User: The target is a Streptomyces flavodoxin: MTGKTGKVLVTYGTTNGSTAQIAEAIAEVLRKDGLTVEALPARSVTSVSPYDAVVVGGGLYAGRWHKDARRFVRRHHRGLAERPLWLFSSGPLDASAAERDIPPVPGVRKAMTELDANEHVTFGGCLEEVRRDGWPG

The starting design is a 66-residue minibinder: MSVRERVRERLEELRRRFRAYLRAAIEDGDGESLEEAFRLAFRIIAFRLALRSGRSEEEFERLLRE

The predicted pose of the binder on its target:
């Protein structure tokens, strides 16, 4: 059902790949029912204008989003403010039991407010243990 | 029924709800349905992470309460 519905960007900043795996999993879920979804590294995205909605994720490093996610939000600030936006964070957290309850770090919270983001979710850092089994269970 | 089996059943329910809200968003242009569809997508990912990890029964029970 490609091309009939909106186009979604799922973009991410990561050093070690776990955030990319989460981004690909989000994209897979969205694609199953007909959205056109691109999952791309944030540094490779030159424009958000082709997309009707955007998901931005970043690995957490020393309490901050990965630099590529922070840079992406800064570079595309105006375009992101004009689109429905969702944010996520991923990190080596000891919060495996309460992932949805982890608040965004201050820089991400500021971005949510400035961009009127719909939601932020933090995912725990155990994704590497599960990737060998694949996502589409 | 084991707690892991209950999580799998809840995961299937989440998928059905996701599809319903996504369809409504597409067919009716309903922004509230689109927001709910994305929220459900994130929850589906959280359930899949839990199933692939060595979570305790207590952790699964907490997940099921939502």
């Amino acid at each position: 059902m490609t091309g009939k519905t909106g186009k979604v960007l799922v973009t991410y900043g990561t050093t070690n790949g776990s955030t990319a795996q989460i981004a690909e999993a989000i994209a897979e879920v969205l694609r199953k029912d007909g959205l056109t979804v691109e999952a791309l590294p944030a540094r490779s995205v030159t424009s958000v204008s082709p997309y009707d909605a955007v998901v931005v994720g970043g690995g957490l490093y020393a309490g901050r989003w990965h630099k590529d996610a922070r840079r992406f939000v800064r570079r595309h600030h105006r375009g992101l403010a004009e689109r429905p936006l969702w944010l996520f964070s991923s990190g080596p957290l000891d919060a495996s039991a309460a992932e949805r309850d982890i608040p965004p770090v201050p820089g991400v919270r500021k971005a949510m407010t400035e961009l009127d983001a719909n939601e932020h979710v933090t995912f725990g850092g155990c994704l590497e243990e599960v990737r060998r089994d694949g996502w589409p269970g | 029924m084991s707690v892991r089996e209950r999580v799998r059943e809840r995961l299937e329910e989440l998928r059905r709800r996701f599809r319903a809200y996504l369809r409504a968003a597409i067919e009716d242009g309903d922004g509230e349905s689109l927001e709910e569809a994305f929220r459900l997508a994130f929850r589906i990912i959280a359930f899949r992470l839990a199933l692939r990890s060595g979570r305790s029964e207590e952790e699964f029970e907490r997940l099921l309460r939502e």

Where does it sit?

Model: Its second helix lies across a largely hydrophobic target surface, including helix residues Ile26, Val29 and Leu30 and strand residues Val8, Val55, Trp86 and Phe123. Its first helix meets the target around Asp33 and Leu35. All structures and binding outcomes here are predicted, not measured. Each trial modifies the incumbent, the best design so far, and is compared with it.

User: Would you keep I45L+R48L+R55I or drop it?

Model: Drop it; predicted binding suffers greatly. In the incumbent, Ile45 rests on target Ala25, Ile26, Phe123 and Trp135, Arg48 leans on that tryptophan, and loop residue Arg55 pairs with target Glu99. The variant has no reliable placement, and no single substitution can be blamed.

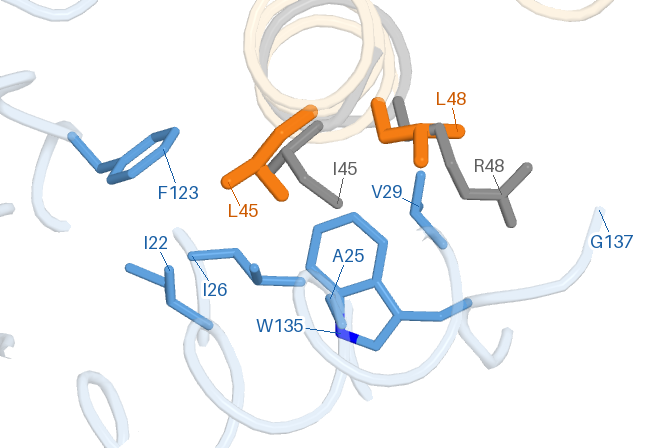
I45L and R48L overlaid on the incumbent's pose near target Ile26, Phe123 and Trp135, with old side chains gray, new ones orange and target residues blue. In every panel, a dashed line is a polar contact in that particular model; some don't hold up in repeat predictions, and the text doesn't count them.

User: Does F38Q+R52Q+E59L weaken binding?

Model: Yes, severely in the prediction, leaving no dependable pose. Binder Phe38 covers target Val8, Leu30, Val55 and Trp86, Arg52 hydrogen-bonds to the target's Gly134 backbone, and Glu59 has no lasting partner. Polar glutamine plausibly suits that greasy patch poorly, though it isn't tested alone.

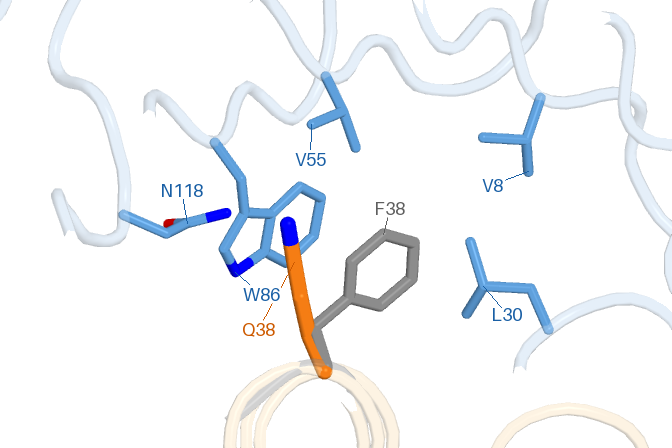
F38Q overlaid on the incumbent's pose near target Val8, Leu30, Val55 and Trp86.

User: State how L49Y alters the interaction.

Model: The predicted interaction is greatly diminished. Leu49, on the second helix, nestles against target Phe123, Leu127 and Trp135. Tyrosine gives no settled pose, perhaps because its ring and hydroxyl don't fit there.

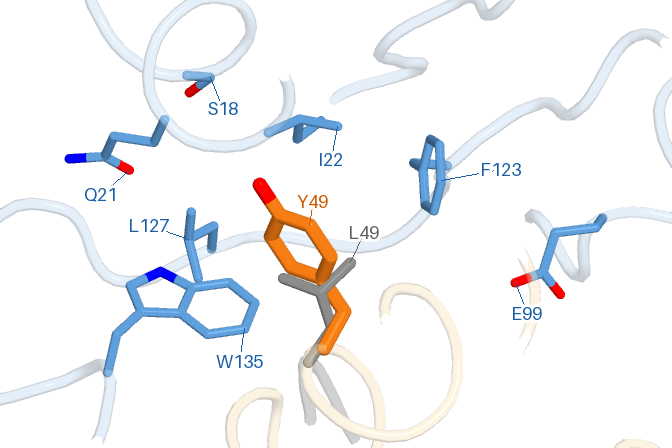
L49Y near target Phe123, Leu127 and Trp135.

User: How would F38H change engagement with the target?

Model: It sharply weakens modelled engagement, and the placement becomes uncertain. Histidine keeps a ring but is more polar, suggesting that the patch around target Val8 and Leu30 needs a hydrophobic partner.

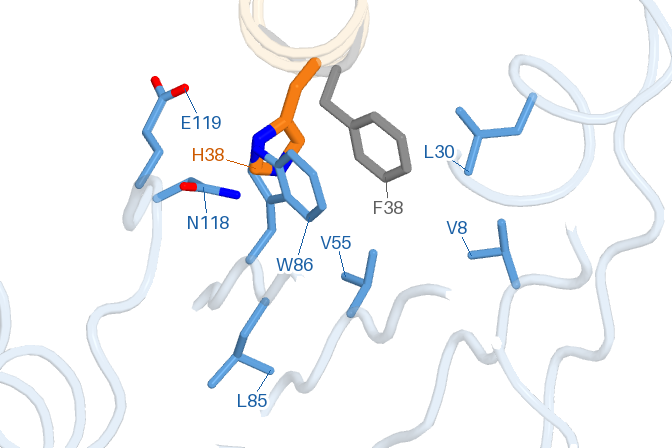
F38H overlaid on the incumbent's pose near target Val8, Leu30 and Trp86.

User: Keep or drop L49Y+R62E+E66D?

Model: Drop it; expected binding falls far, with no trustworthy pose. Besides replacing Leu49, it reverses the charge of binder Arg62, which has no steady contact, and shortens Glu66, the partner of target Arg100. Neither rescues the tyrosine.

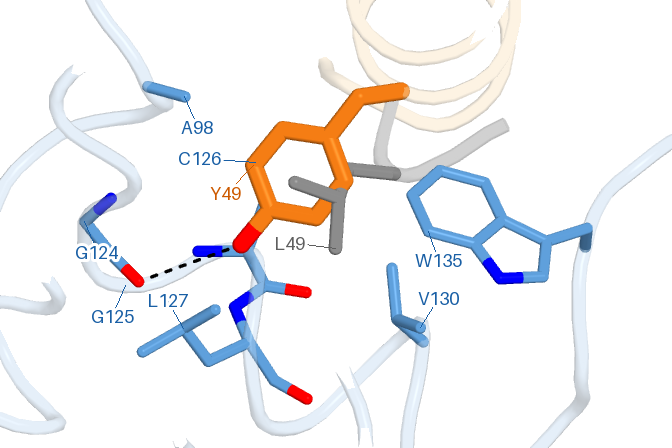
L49Y near target Leu127, Val130 and Trp135.

User: Does L34F weaken binding?

Model: Yes, it is predicted to weaken it greatly. Leu34, early in the second helix, lies against target Trp86. Phenylalanine may be too bulky, but without a credible pose that remains a guess.

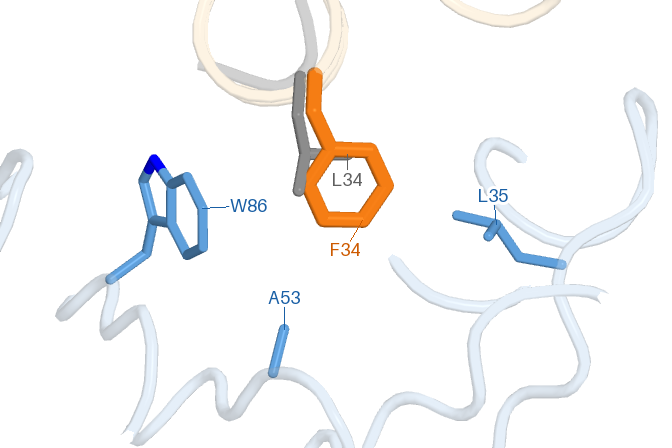
L34F near target Leu35, Ala53 and Trp86.

User: State how R10E+I45L+R48L alters the interaction.

Model: The computed interaction is diminished, and the pose is unreliable. Binder Arg10 has no regular target contact. Both trials containing I45L+R48L lose, which suggests that this pair disturbs packing around target Phe123 and Trp135.

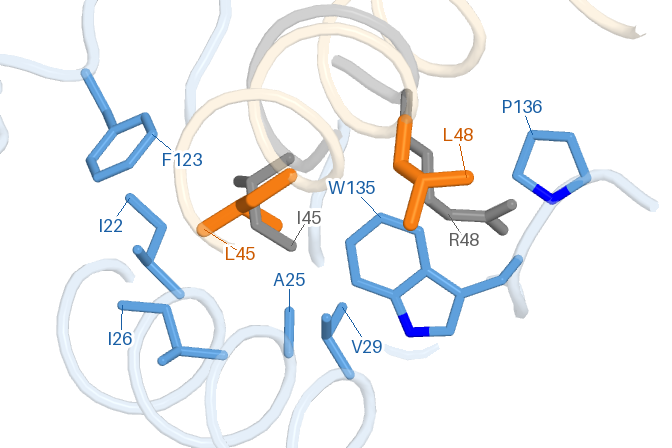
I45L and R48L near target Ile26, Phe123 and Trp135.

User: How would R19A change engagement?

Model: It greatly strengthens predicted engagement and becomes the incumbent. Arg19, on the first helix, lies against target Asp33, while alanine makes no steady contact. Binder Phe18 and Leu22 now reach target Lys32, Leu22 leaves target Asp33, and binder Ile26 meets target Gly34. Removing the long side chain may let this helix settle differently.

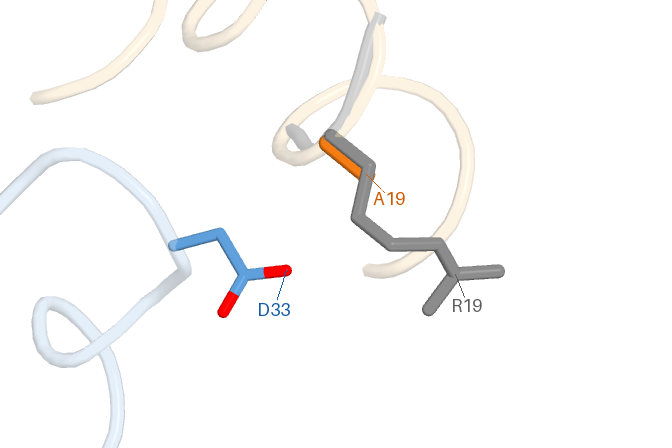
R19A near target Asp33.

User: Would you keep F18H+L22V+F38I?

Model: Keep it; predicted binding improves, making this the incumbent. His18 retains target Val29 and Leu30 but releases Lys32. Val22 retains target Leu35 and trades Lys32 for Asp33. Ile38 stays on target Val8, Leu30 and Trp86, giving up Val55.

The pose shifts too: binder Ile26 and Leu34 gain target Leu35, Leu34 leaves target Trp86, and Arg48 loses a salt bridge to target Glu28. Credit belongs to the set, but position 38 evidently can do without a ring.

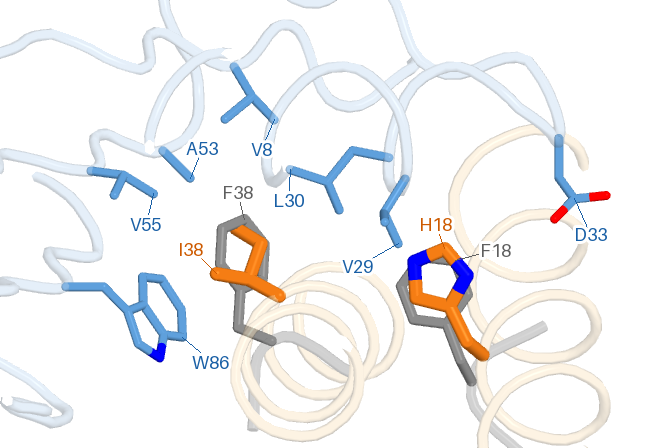
F38I and F18H near target Val8, Val29, Leu30 and Trp86.

User: Does E35S+R39S+R48Q weaken binding?

Model: No, predicted binding looks about the same, so the incumbent stays. Ser35 keeps target Trp86 but loses Pro84. Ser39 hydrogen-bonds to target Trp86 and Glu119, which Arg39 only grazes, and Gln48 bonds to target Trp135, where Arg48 has no steady hold. These bonds may merely replace bonds to water.

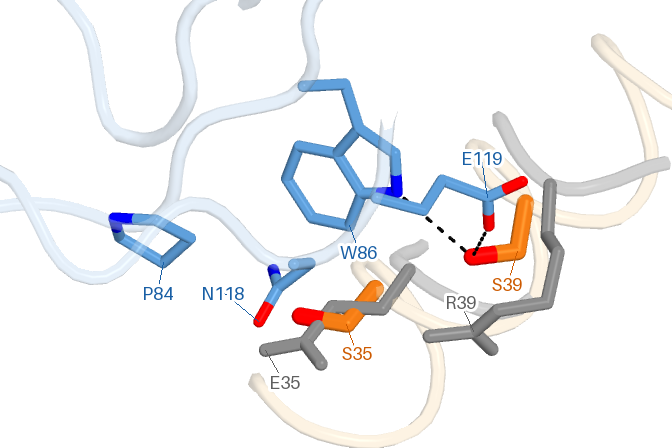
E35S and R39S near target Pro84, Trp86 and Glu119.

User: State how R48Y+A50E+R55L alters the interaction.

Model: The modelled interaction is diminished. Tyr48 reaches target Val130 and Trp135, and Glu50 reaches target Ala98, both from previously unengaged positions. Leu55 loses arginine's faint touch on that alanine. Adding negative charge and removing positive charge near target Glu99 might outweigh the new packing.

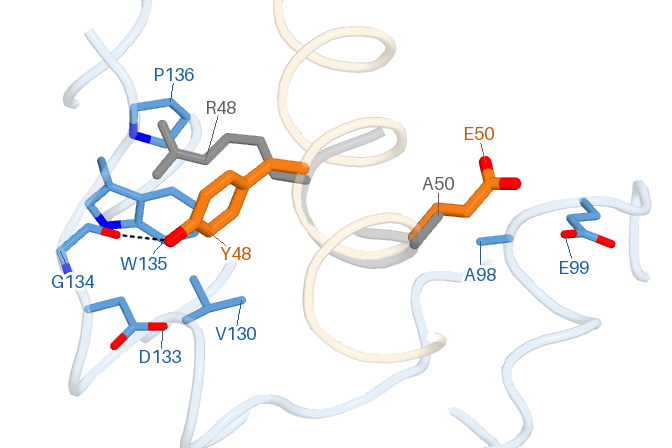
R48Y and A50E near target Ala98, Glu99, Val130 and Trp135.

User: How would I38V+A41G+A46F change engagement?

Model: It weakens predicted engagement drastically. Val38 keeps target Trp86 but loses Val8 and Leu30, and Gly41 only skims Leu30, where alanine packs. Phe46 reaches target Ala98, Glu99 and Arg100, whereas Ala46 just brushes Phe123. The thinner hydrophobic core likely costs more than this adds, and glycine may loosen the helix.

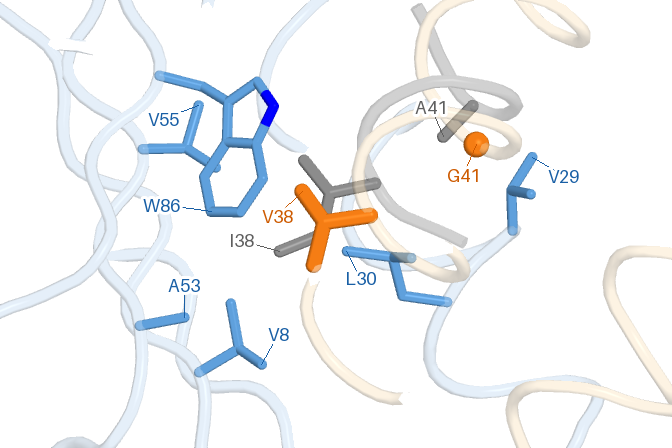
I38V and A41G near target Val8, Leu30 and Trp86.

User: Keep or drop E58P?

Model: Either way; computed binding hardly shifts, and the incumbent stands. Neither residue at this third-helix position steadily touches the target.

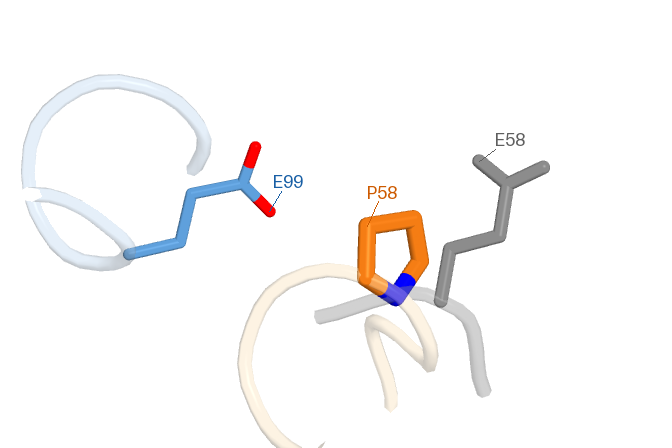
E58P near target Glu99.

User: Does H18W+R52Y+L63F weaken binding?

Model: Yes, by a wide predicted margin. Trp18 adds target Lys32 to histidine's contacts. Tyr52 lies on target Val130 and Asp133 and bonds to the Gly134 backbone, whereas Arg52 only grazes Val130. Binder position 63 remains unengaged. These contacts don't explain the loss.

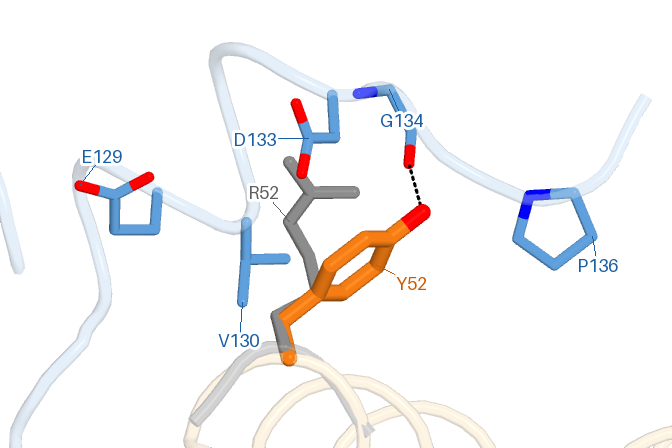
R52Y near target Val130, Asp133 and Gly134.

User: State how A50M alters the interaction.

Model: The expected interaction is diminished. Binder Ala50 has no stable contact, and methionine only brushes target Ala97 and Glu99. Changes elsewhere, including binder Arg48 pairing with target Glu28, look helpful, so the cause is unclear.

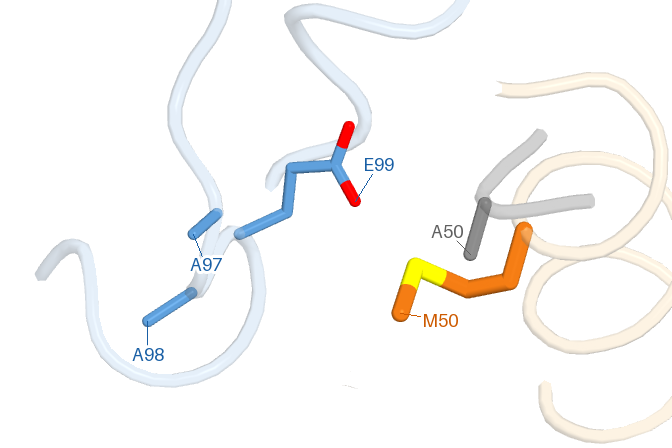
A50M near target Ala97, Ala98 and Glu99.

User: How would A19R change engagement?

Model: It leaves predicted engagement essentially unchanged, so Ala19 stays. Arginine forms a salt bridge with target Asp33, which alanine scarcely reaches. The earlier benefit of removing it therefore seems to depend on the surrounding residues and pose.

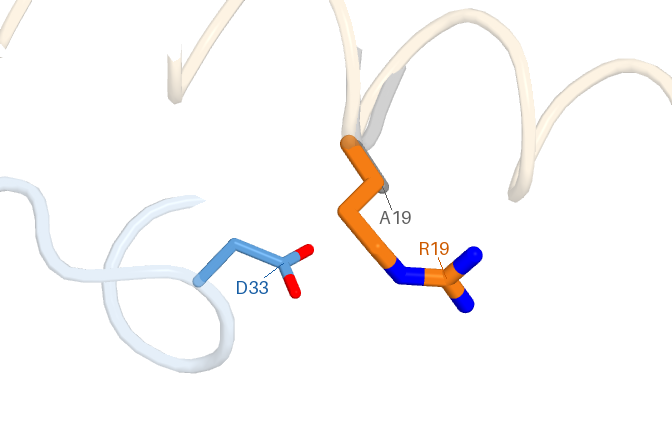
A19R near target Asp33.

User: Would you keep I26A?

Model: Either way; modelled binding is about level, and the incumbent remains. Binder Ile26 touches target Thr5, Gly34 and Leu35, while alanine keeps only Gly34. This peripheral packing appears dispensable.

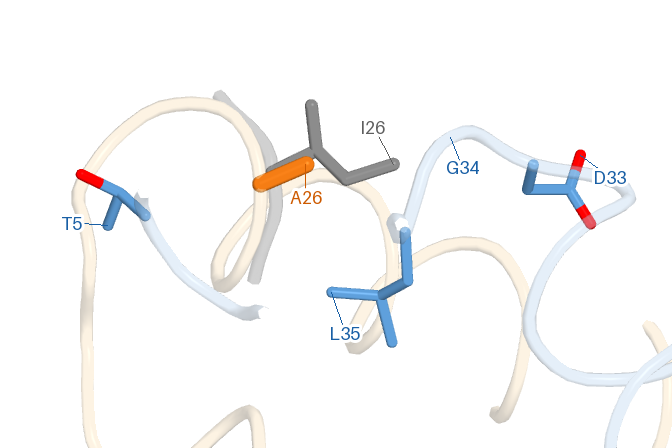
I26A near target Thr5, Gly34 and Leu35.

User: Which design is best overall?

Model: The one carrying F18H+R19A+L22V+F38I, which has a confident modelled interface and is predicted to bind far better than the start: MSVRERVRERLEELRRRHAAYVRAAIEDGDGESLEEAIRLAFRIIAFRLALRSGRSEEEFERLLRE

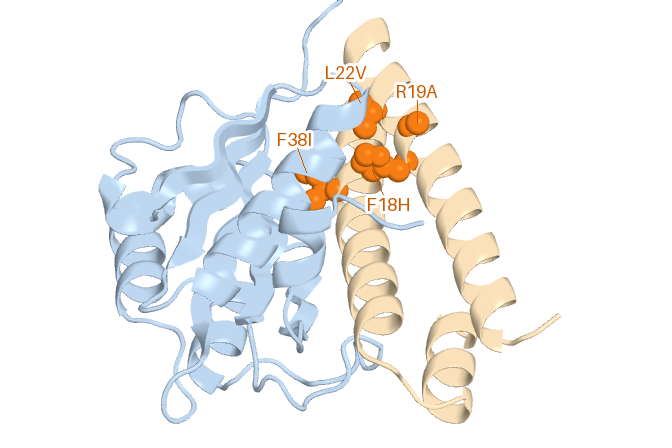
The final complex, with the target pale blue, the binder pale orange and side chains that differ from the start as orange spheres.

User: What does this target want from a binder?

Model: The predictions favor a closely fitted hydrophobic stripe on the second helix. That means isoleucine or phenylalanine at 38 against target Val8, Leu30 and Trp86, and leucine at 49 against target Phe123 and Leu127. Between them, binder Ala41, Phe42, Ile44 and Ile45 cover the target's helix and strands, though none is tested alone. Binder Leu34, His18 and Val22 line the side toward target Val29, Leu30 and Leu35, while positions 19, 26 and 58 tolerate change in the final design.

The predictions disfavor polar residues at 38, the aromatic replacements tried at 34 and 49, larger residues at 50, and shrinking 38 and 41 together. Extra hydrogen bonds and salt bridges at the rim bring no clear predicted gain.